# Swapping residues in a minibinder against HpaR

The target is HpaR, the homoprotocatechuate degradation operon regulator from Alphaproteobacteria.

Target sequence: MDKPDPSSVPVSSNFGATSRSLPIALLRARERIMVPIREMLQQSGISEQQWRILRVLDEADGMEQTAIAHAACLQLPSLTRILKSMEADGLVARKTDEADRRRTVVTITAEGRSLIARHRARNAEIFATIEAEFGREKLDLLLDLLDELQQTRI

Starting binder sequence: HDADDDAAALRRAKRALPRKVERYQRLFDANGEDSDDFVREFQRILRNAENLDDLFVEGFDAFNRFGLDIFDDDDDDDDDDDSFRDLFLSWLRQ

Modelled complex:
Amino acid sequence: MDKPDPSSVPVSSNFGATSRSLPIALLRARERIMVPIREMLQQSGISEQQWRILRVLDEADGMEQTAIAHAACLQLPSLTRILKSMEADGLVARKTDEADRRRTVVTITAEGRSLIARHRARNAEIFATIEAEFGREKLDLLLDLLDELQQTRI
Amino acid sequence: HDADDDAAALRRAKRALPRKVERYQRLFDANGEDSDDFVREFQRILRNAENLDDLFVEGFDAFNRFGLDIFDDDDDDDDDDDSFRDLFLSWLRQ
């Protein structure tokens, strides 16, 4: 590596520097936020992936497996494996469409909603702490910029 | 940041990732699941990664897409080699 002082290089002209790499910055920021969430989830013995699926299903009134996979950023076979486990634990229910047996609709169960409810207060506390320490105005700006970024044509 | 340290860390991570992949491949086999896409993707990542940043960013993304928890608590190995999870956490702290 033969670059001059990275602190003197604008982000747009030195995308590859570790401290100013967009993919790395996003990963590190995400992992900072996720530490207390993983600690919370250990109490109920569910994984981060299962939590994402429950949150996605709680926002909808039933979803096809392919839509869940997209929303949760999972490959479809992996989602199917995780859903089988969650169904066995009573957290979700699956129903294959009689008209098209390749379509499976997934709904969250009462037990799944109860699990979300058990974590609701702690989850809200974690994000309230982030808002208090980081700042409401900065957080709102960051969320707006992340929305804009994900819509940017690459 | 010392280039020799980065090269050594990359070699350790490239040894650790296949061991993690093999554990999950056994999980797929136990569930009767086809692991071909999973194995092929990690082989591509190992082949193409030229530095720690590429390996960990792409590896983490692939673990998430395949629904595999990189932070699984059963990374306790009987060898002295670092686990992929521990190497990932060390990289994150830099």

All structures and outcomes here are computed predictions, not measurements.

## 1. p.Phe66Trp

The first swap enlarges binder Phe66 in helix 3, which rests against target Gln75 and makes backbone hydrogen bonds to target Ser78 and Arg81. With the starting design as the running best, the predicted binding outcome is a wash, and Phe66 stays.

Tryptophan keeps the hydrogen bonds but loses the Gln75 packing, so the larger ring apparently adds nothing useful.

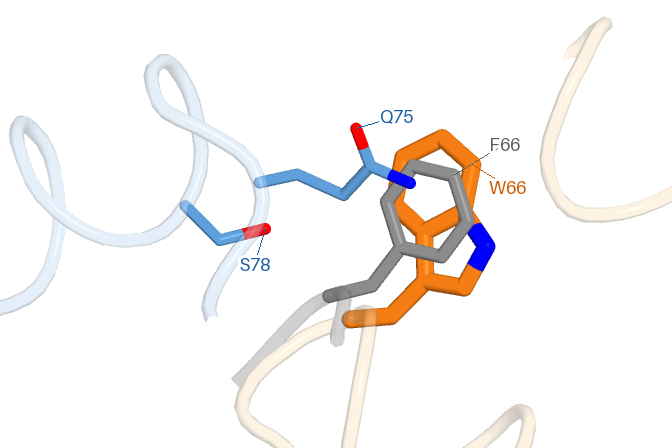
The p.Phe66Trp swap beside target Gln75 and Ser78, with the old side chain gray, the new one orange and target residues blue. Dashes in these pictures mark polar contacts in a single prediction; the description keeps to bonds found in a majority of the models.

## 2. p.Asn64Gln

This swap lengthens binder Asn64 in helix 3, which only grazes target Gln49, Arg52, Cys73 and Leu74. It is predicted to help binding, and the mutant becomes the running best.

Gln64 also brushes target Arg30 and Glu48. Elsewhere, binder Asp69 gains contact with target Ser47, and binder Phe88 with target Glu31. The extra methylene may help the amide reach into this polar patch, although its contacts remain light.

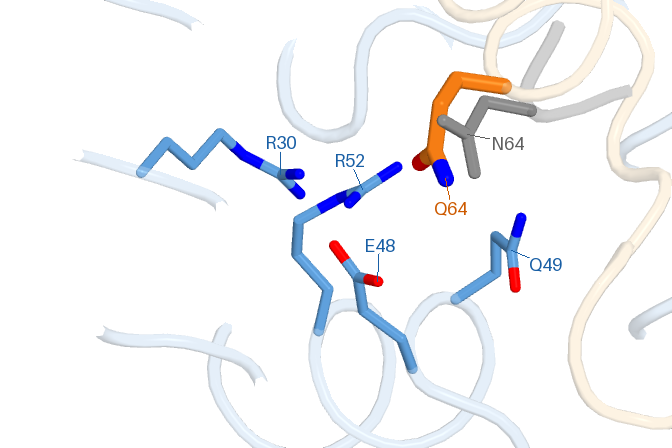
The p.Asn64Gln swap among target Arg30, Glu48, Gln49 and Arg52.

## 3. p.Arg65Pro

Proline replaces binder Arg65 in helix 3, whose backbone hydrogen-bonds to the backbone of target Gln75. In predicted binding, this makes the binder far inferior to the running best, so Arg65 stays.

The mutant cannot be placed reliably on the target, leaving no contacts to interpret. Proline restricts the backbone and lacks an amide hydrogen, so it may distort this part of the helix.

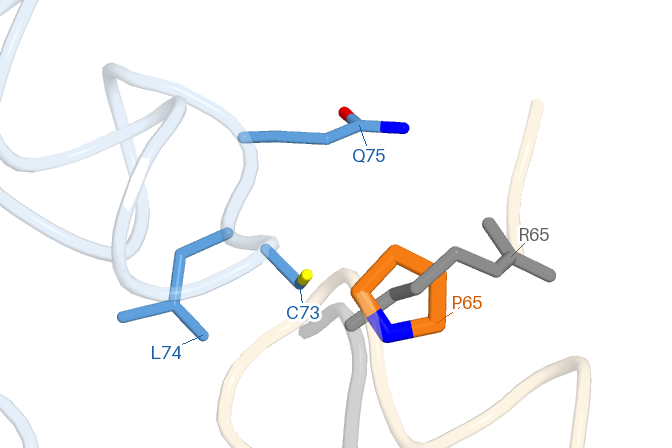
The p.Arg65Pro swap with target Cys73, Leu74 and Gln75.

## 4. p.Glu33Gln

This swap neutralizes binder Glu33, a loop residue that lies against target Pro77 and Arg81 and forms a salt bridge with the latter. Against the running best, the computed outcome is a loss, and the swap is dropped.

Gln33 touches only Pro77, and the binder shifts. Some new contacts form, but binder Arg65 loses its bond to target Gln75, and binder Arg23 approaches the like-charged target Arg81. This rearrangement may matter more than the salt bridge itself.

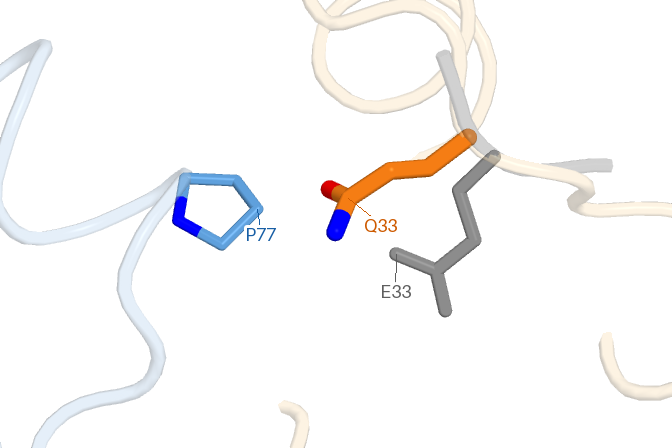
The p.Glu33Gln swap near target Pro77, with the old binder overlaid on the new pose.

## 5. p.Phe71Asp

Aspartate replaces binder Phe71, a loop residue whose ring leans on target Arg38. The swap is predicted to hurt binding, and the running best stands.

Asp71 makes no lasting target contact. An acid might seem a natural partner for arginine, but this short one probably lacks the reach and broad surface of the ring.

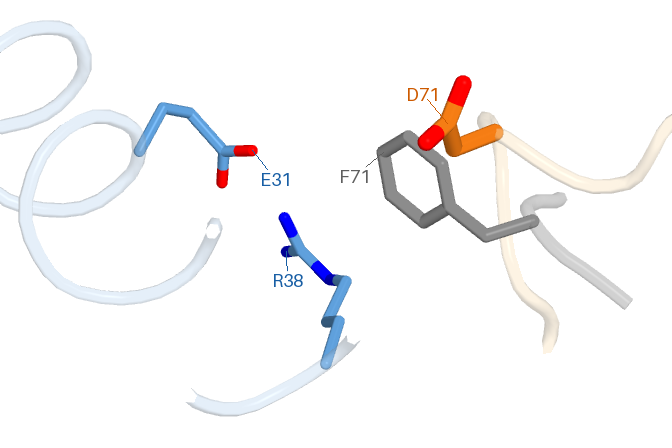
The p.Phe71Asp swap with target Glu31 and Arg38.

## 6. p.His1Asn

Asparagine replaces His1 at the binder's amino terminus, which has no stable contact with the target. In modelled binding, the mutant is on par with the running best and is not kept.

Asn1 is equally uninvolved. Target Arg81 loses its packing with binder Asn31 and its salt bridge with binder Glu33, which suggests that neither is essential.

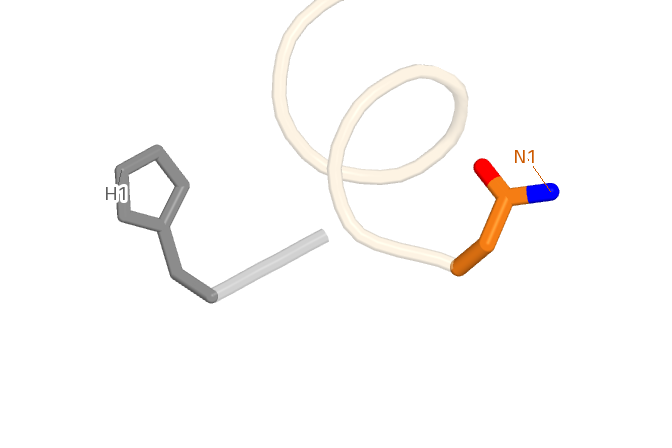
The p.His1Asn swap, with the old binder overlaid on the new pose and no target residue near enough to draw.

## 7. p.Phe71Tyr

This swap adds a hydroxyl to binder Phe71, the loop ring lying against target Arg38. Compared with the running best, the predicted result is a wash, so phenylalanine remains.

Tyr71 keeps the Arg38 contact and adds packing and a hydrogen bond with target Glu31, while binder Asp69 leaves target Ser47. The new bond may only repay the cost of taking its polar partners out of water.

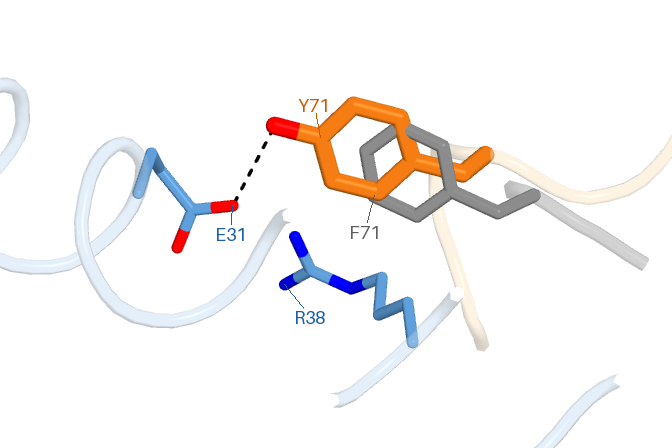
The p.Phe71Tyr swap with target Glu31 and Arg38.

## 8. p.Asp69Gln

A longer, neutral glutamine replaces binder Asp69, a loop residue touching target Ser47. By prediction, this neither helps nor hurts binding, and the running best is unchanged.

Gln69 hydrogen-bonds to target Gln49 instead. Binder Asn31 loses contact with target Arg81, as does binder Phe88 with target Glu31. The position seems to tolerate trading one modest contact for another.

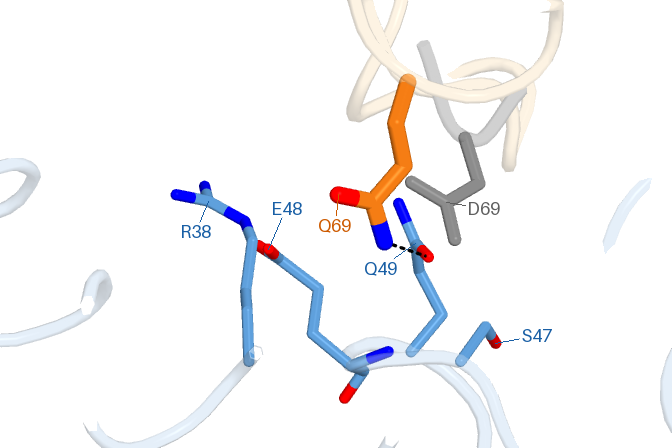
The p.Asp69Gln swap among target Arg38, Ser47, Glu48 and Gln49.

## 9. p.Asp53Thr

Threonine replaces binder Asp53, which sits in helix 3 against target Ile24. The swap is expected to make binding inferior to that of the running best, and it is discarded.

Thr53 still touches Ile24, so the local contacts do not explain the result. Binder Asn31 and Phe88 lose the same contacts as in mutant 8, where no penalty follows.

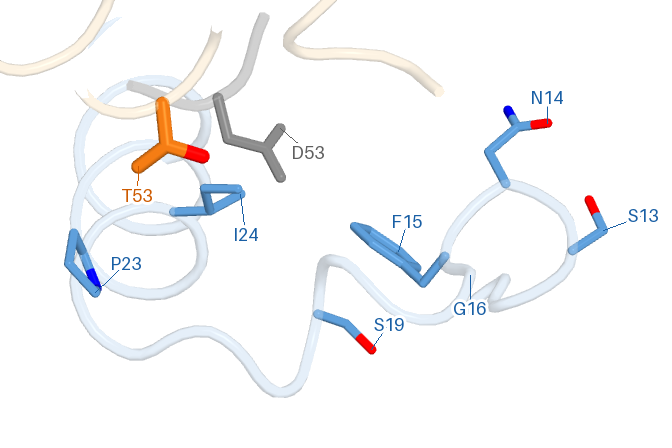
The p.Asp53Thr swap with nearby target residues including Ser19, Pro23 and Ile24.

## 10. p.Asp34Glu and p.Phe60Tyr

One swap lengthens binder Asp34, a loop residue with no steady partner on the target. The other adds a hydroxyl to binder Phe60 in helix 3, which lies against target Leu27 and Glu31. The predicted binding outcome is a large gain, and both swaps enter the new running best.

Glu34 remains out of contact. Tyr60 keeps the old packing, extends it to target Arg30, and hydrogen-bonds to both Arg30 and Glu31. Binder Phe71 also gains contact with target Glu31. Meanwhile, binder Asn31 and Asp69 lose their packing, and binder Glu33 its salt bridge.

Tyrosine plausibly suits this spot by offering a ring to the leucine and a hydroxyl to its charged neighbors. Neither swap is tested alone, however, so the credit belongs to the pair.

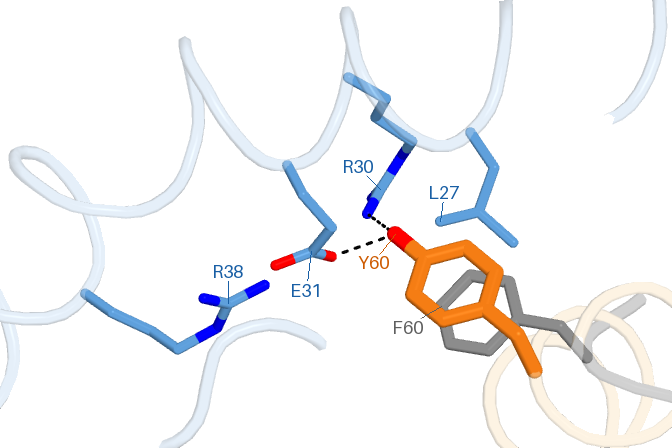
The p.Phe60Tyr swap among target Leu27, Arg30, Glu31 and Arg38.

## 11. p.Asn31Tyr

Tyrosine replaces binder Asn31 in helix 1, which has no stable target contact in the running best. The swap is computed to hurt binding severely and is rejected.

Tyr31 finds no target partner either, and binder Glu33 comes away from target Arg81. The bulky ring might disturb the adjoining loop, but the contacts do little to explain so large a drop.

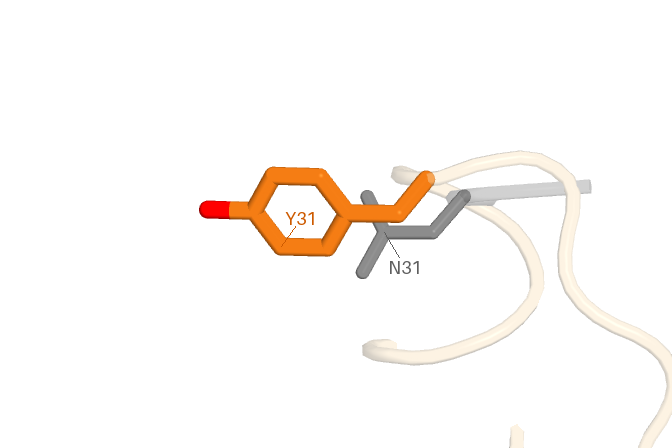
The p.Asn31Tyr swap, with no target residue near enough to draw.

## 12. p.Asn31Tyr and p.Trp91Phe

The same swap at the noncontacting binder Asn31 now accompanies a smaller ring at binder Trp91. This helix 4 residue covers target Ile24 and Leu27 and makes a backbone hydrogen bond to target Arg28. In predicted binding, the mutant is inferior to the running best, and neither swap is kept.

Tyr31 again makes no steady contact. Phe91 retains Ile24 and the backbone bond but loses Leu27, probably through its smaller size, and binder Leu92 loses its own bond to Arg28. Still, p.Asn31Tyr alone fares worse than this pair, so the loss cannot be pinned on Phe91.

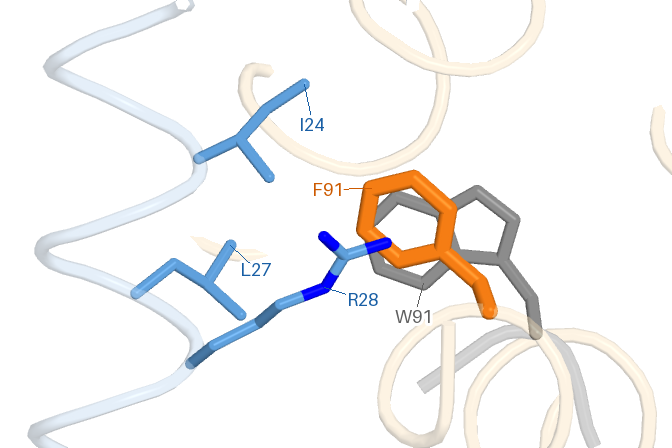
The p.Trp91Phe swap with target Ile24, Leu27 and Arg28.

## 13. p.Phe71Asn and p.Asp73Leu

Two binder loop residues change: Phe71, which now rests on target Glu31 and Arg38, and Asp73, which has no lasting target contact. Relative to the running best, the modelled outcome is a loss, and both swaps are dropped.

Asn71 only skims Arg38, Leu73 finds no partner, and binder Asp69 comes near the like-charged target Glu48. Losing the ring is a likely cause, consistent with mutant 5, though Leu73 may contribute.

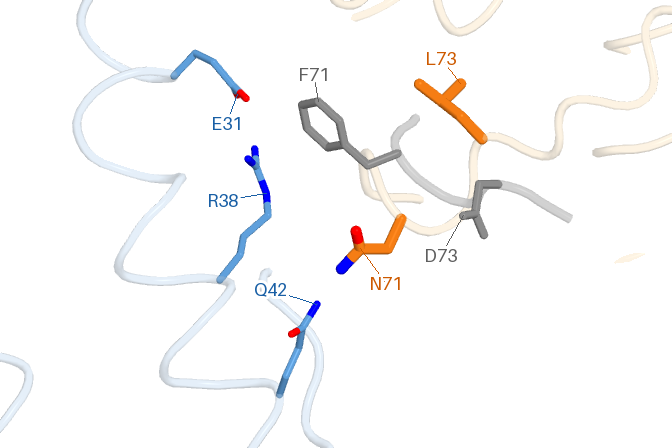
The p.Phe71Asn and p.Asp73Leu swaps with target Glu31, Arg38 and Gln42.

## 14. p.Arg65Pro

Proline again replaces binder Arg65, the backbone partner of target Gln75, this time in the design carrying Glu34 and Tyr60. It is predicted to hurt binding greatly, and the running best stands.

Pro65 keeps the backbone bond and even packs against Gln75, so breaking that bond is not the explanation. Contacts around target Arg81 rearrange, and binder Gln64 loses a hydrogen bond that it makes to target Arg30 in the running best. Proline may strain helix 3 and misplace its neighbors.

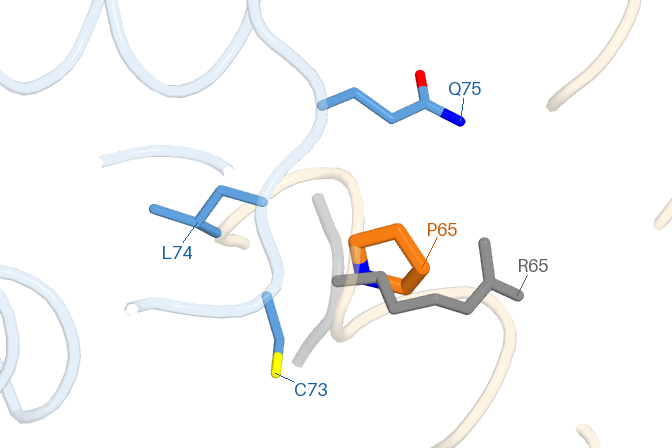
The p.Arg65Pro swap beside target Cys73, Leu74 and Gln75.

## 15. p.Val57Leu and p.Arg65Pro

Both swaps fall in binder helix 3, where Val57 touches target Pro23 and Ile24, and Arg65 bonds to the backbone of target Gln75. The pair is expected to leave binding far inferior to that of the running best and is not carried forward.

Leu57 and Pro65 preserve those contacts, but binder Gln64 loses its hydrogen bonds to target Arg30 and Arg52. Proline alone produces a large loss, so this mutant says little about leucine except that it offers no rescue.

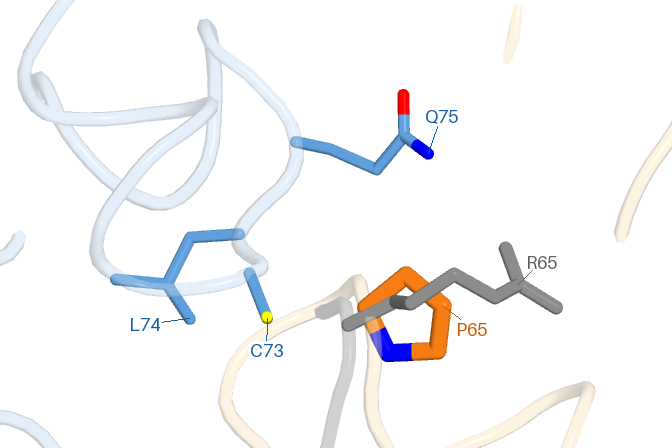
The p.Arg65Pro swap in this double mutant, with target Cys73, Leu74 and Gln75.

## 16. p.Phe71Val

A smaller hydrophobic side chain replaces binder Phe71, the loop ring spanning target Glu31 and Arg38. With the running best as the comparison, the predicted outcome is a loss, so Phe71 stays.

Val71 reaches only Arg38. Salt bridges form from binder Glu33 to target Arg81 and from binder Asp69 to target Arg38, though Asp69 also nears the acidic target Glu48. Across the variants at position 71, only tyrosine matches phenylalanine, suggesting that a broad aromatic face matters more than hydrophobicity alone.

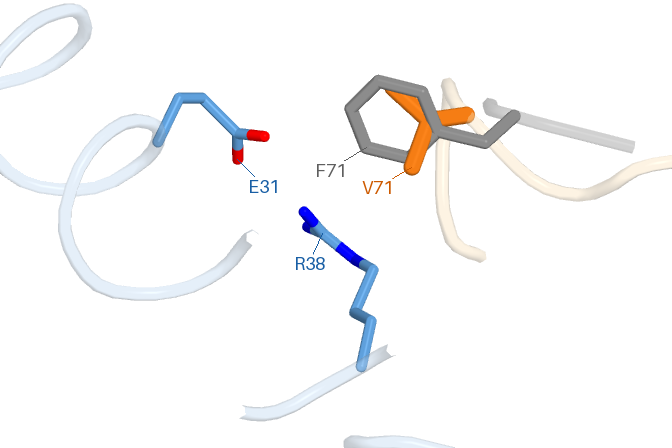
The p.Phe71Val swap with target Glu31 and Arg38.

## 17. p.Phe28Ile and p.Arg65Pro

Isoleucine replaces binder Phe28, which leans on target Arg81 from helix 1, while proline replaces binder Arg65, the backbone partner of target Gln75. Together they are predicted to hurt binding severely, leaving the running best unchanged.

No trustworthy arrangement of the complex emerges. Proline could account for the loss by itself, so the effect of removing the Phe28 ring remains unknown.

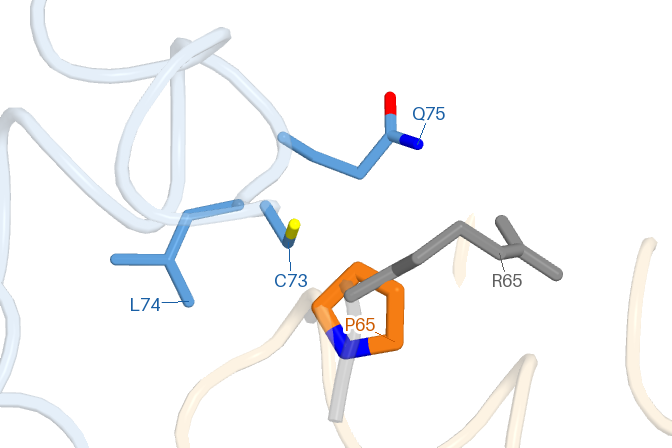
The p.Arg65Pro swap in this pairing, with target Cys73, Leu74 and Gln75.

## The overall best design

Mutant 10 is the overall best, carrying p.Asp34Glu, p.Phe60Tyr and p.Asn64Gln. Its predicted binding is far better than the starting design's, and its interface is modelled with confidence.

Final binder sequence: HDADDDAAALRRAKRALPRKVERYQRLFDANGEESDDFVREFQRILRNAENLDDLFVEGYDAFQRFGLDIFDDDDDDDDDDDSFRDLFLSWLRQ

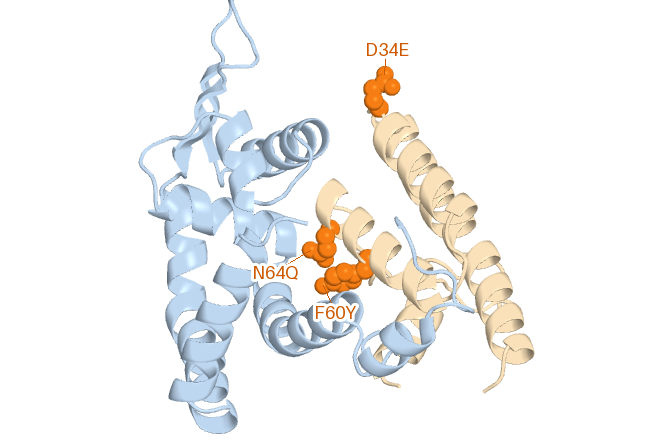
The whole final complex, with the target pale blue, the binder pale orange and side chains that differ from the start as orange spheres.

## What HpaR wants from a binder

The predictions favor a helix 3 that combines packing with well-placed polar groups. Binder Tyr60, introduced together with Glu34, covers target Leu27 and hydrogen-bonds to target Arg30 and Glu31. At binder position 64, the longer amide of glutamine is preferred, bonding to target Arg30 and Arg52 in the final design. In the following loop, position 71 does best with an aromatic ring against target Arg38.

Around this center, binder Asp53, Val57, Phe88 and Trp91 cover the hydrophobic patch of target Pro23, Ile24 and Leu27, while binder Phe28 and Glu33 rest on target Arg81. Backbone hydrogen bonds link binder Arg65 and Phe66 to target Gln75, Ser78 and Arg81, and binder Trp91, Leu92 and Gln94 to target Arg28. Side-chain preferences at most of these positions are only lightly explored, if at all.

In the binder, the predictions weigh most heavily against proline at 65 and tyrosine at 31, even though the latter makes no steady target contact. They also favor aspartate over threonine at 53, glutamate over glutamine at 33, and avoiding small, nonaromatic side chains at 71.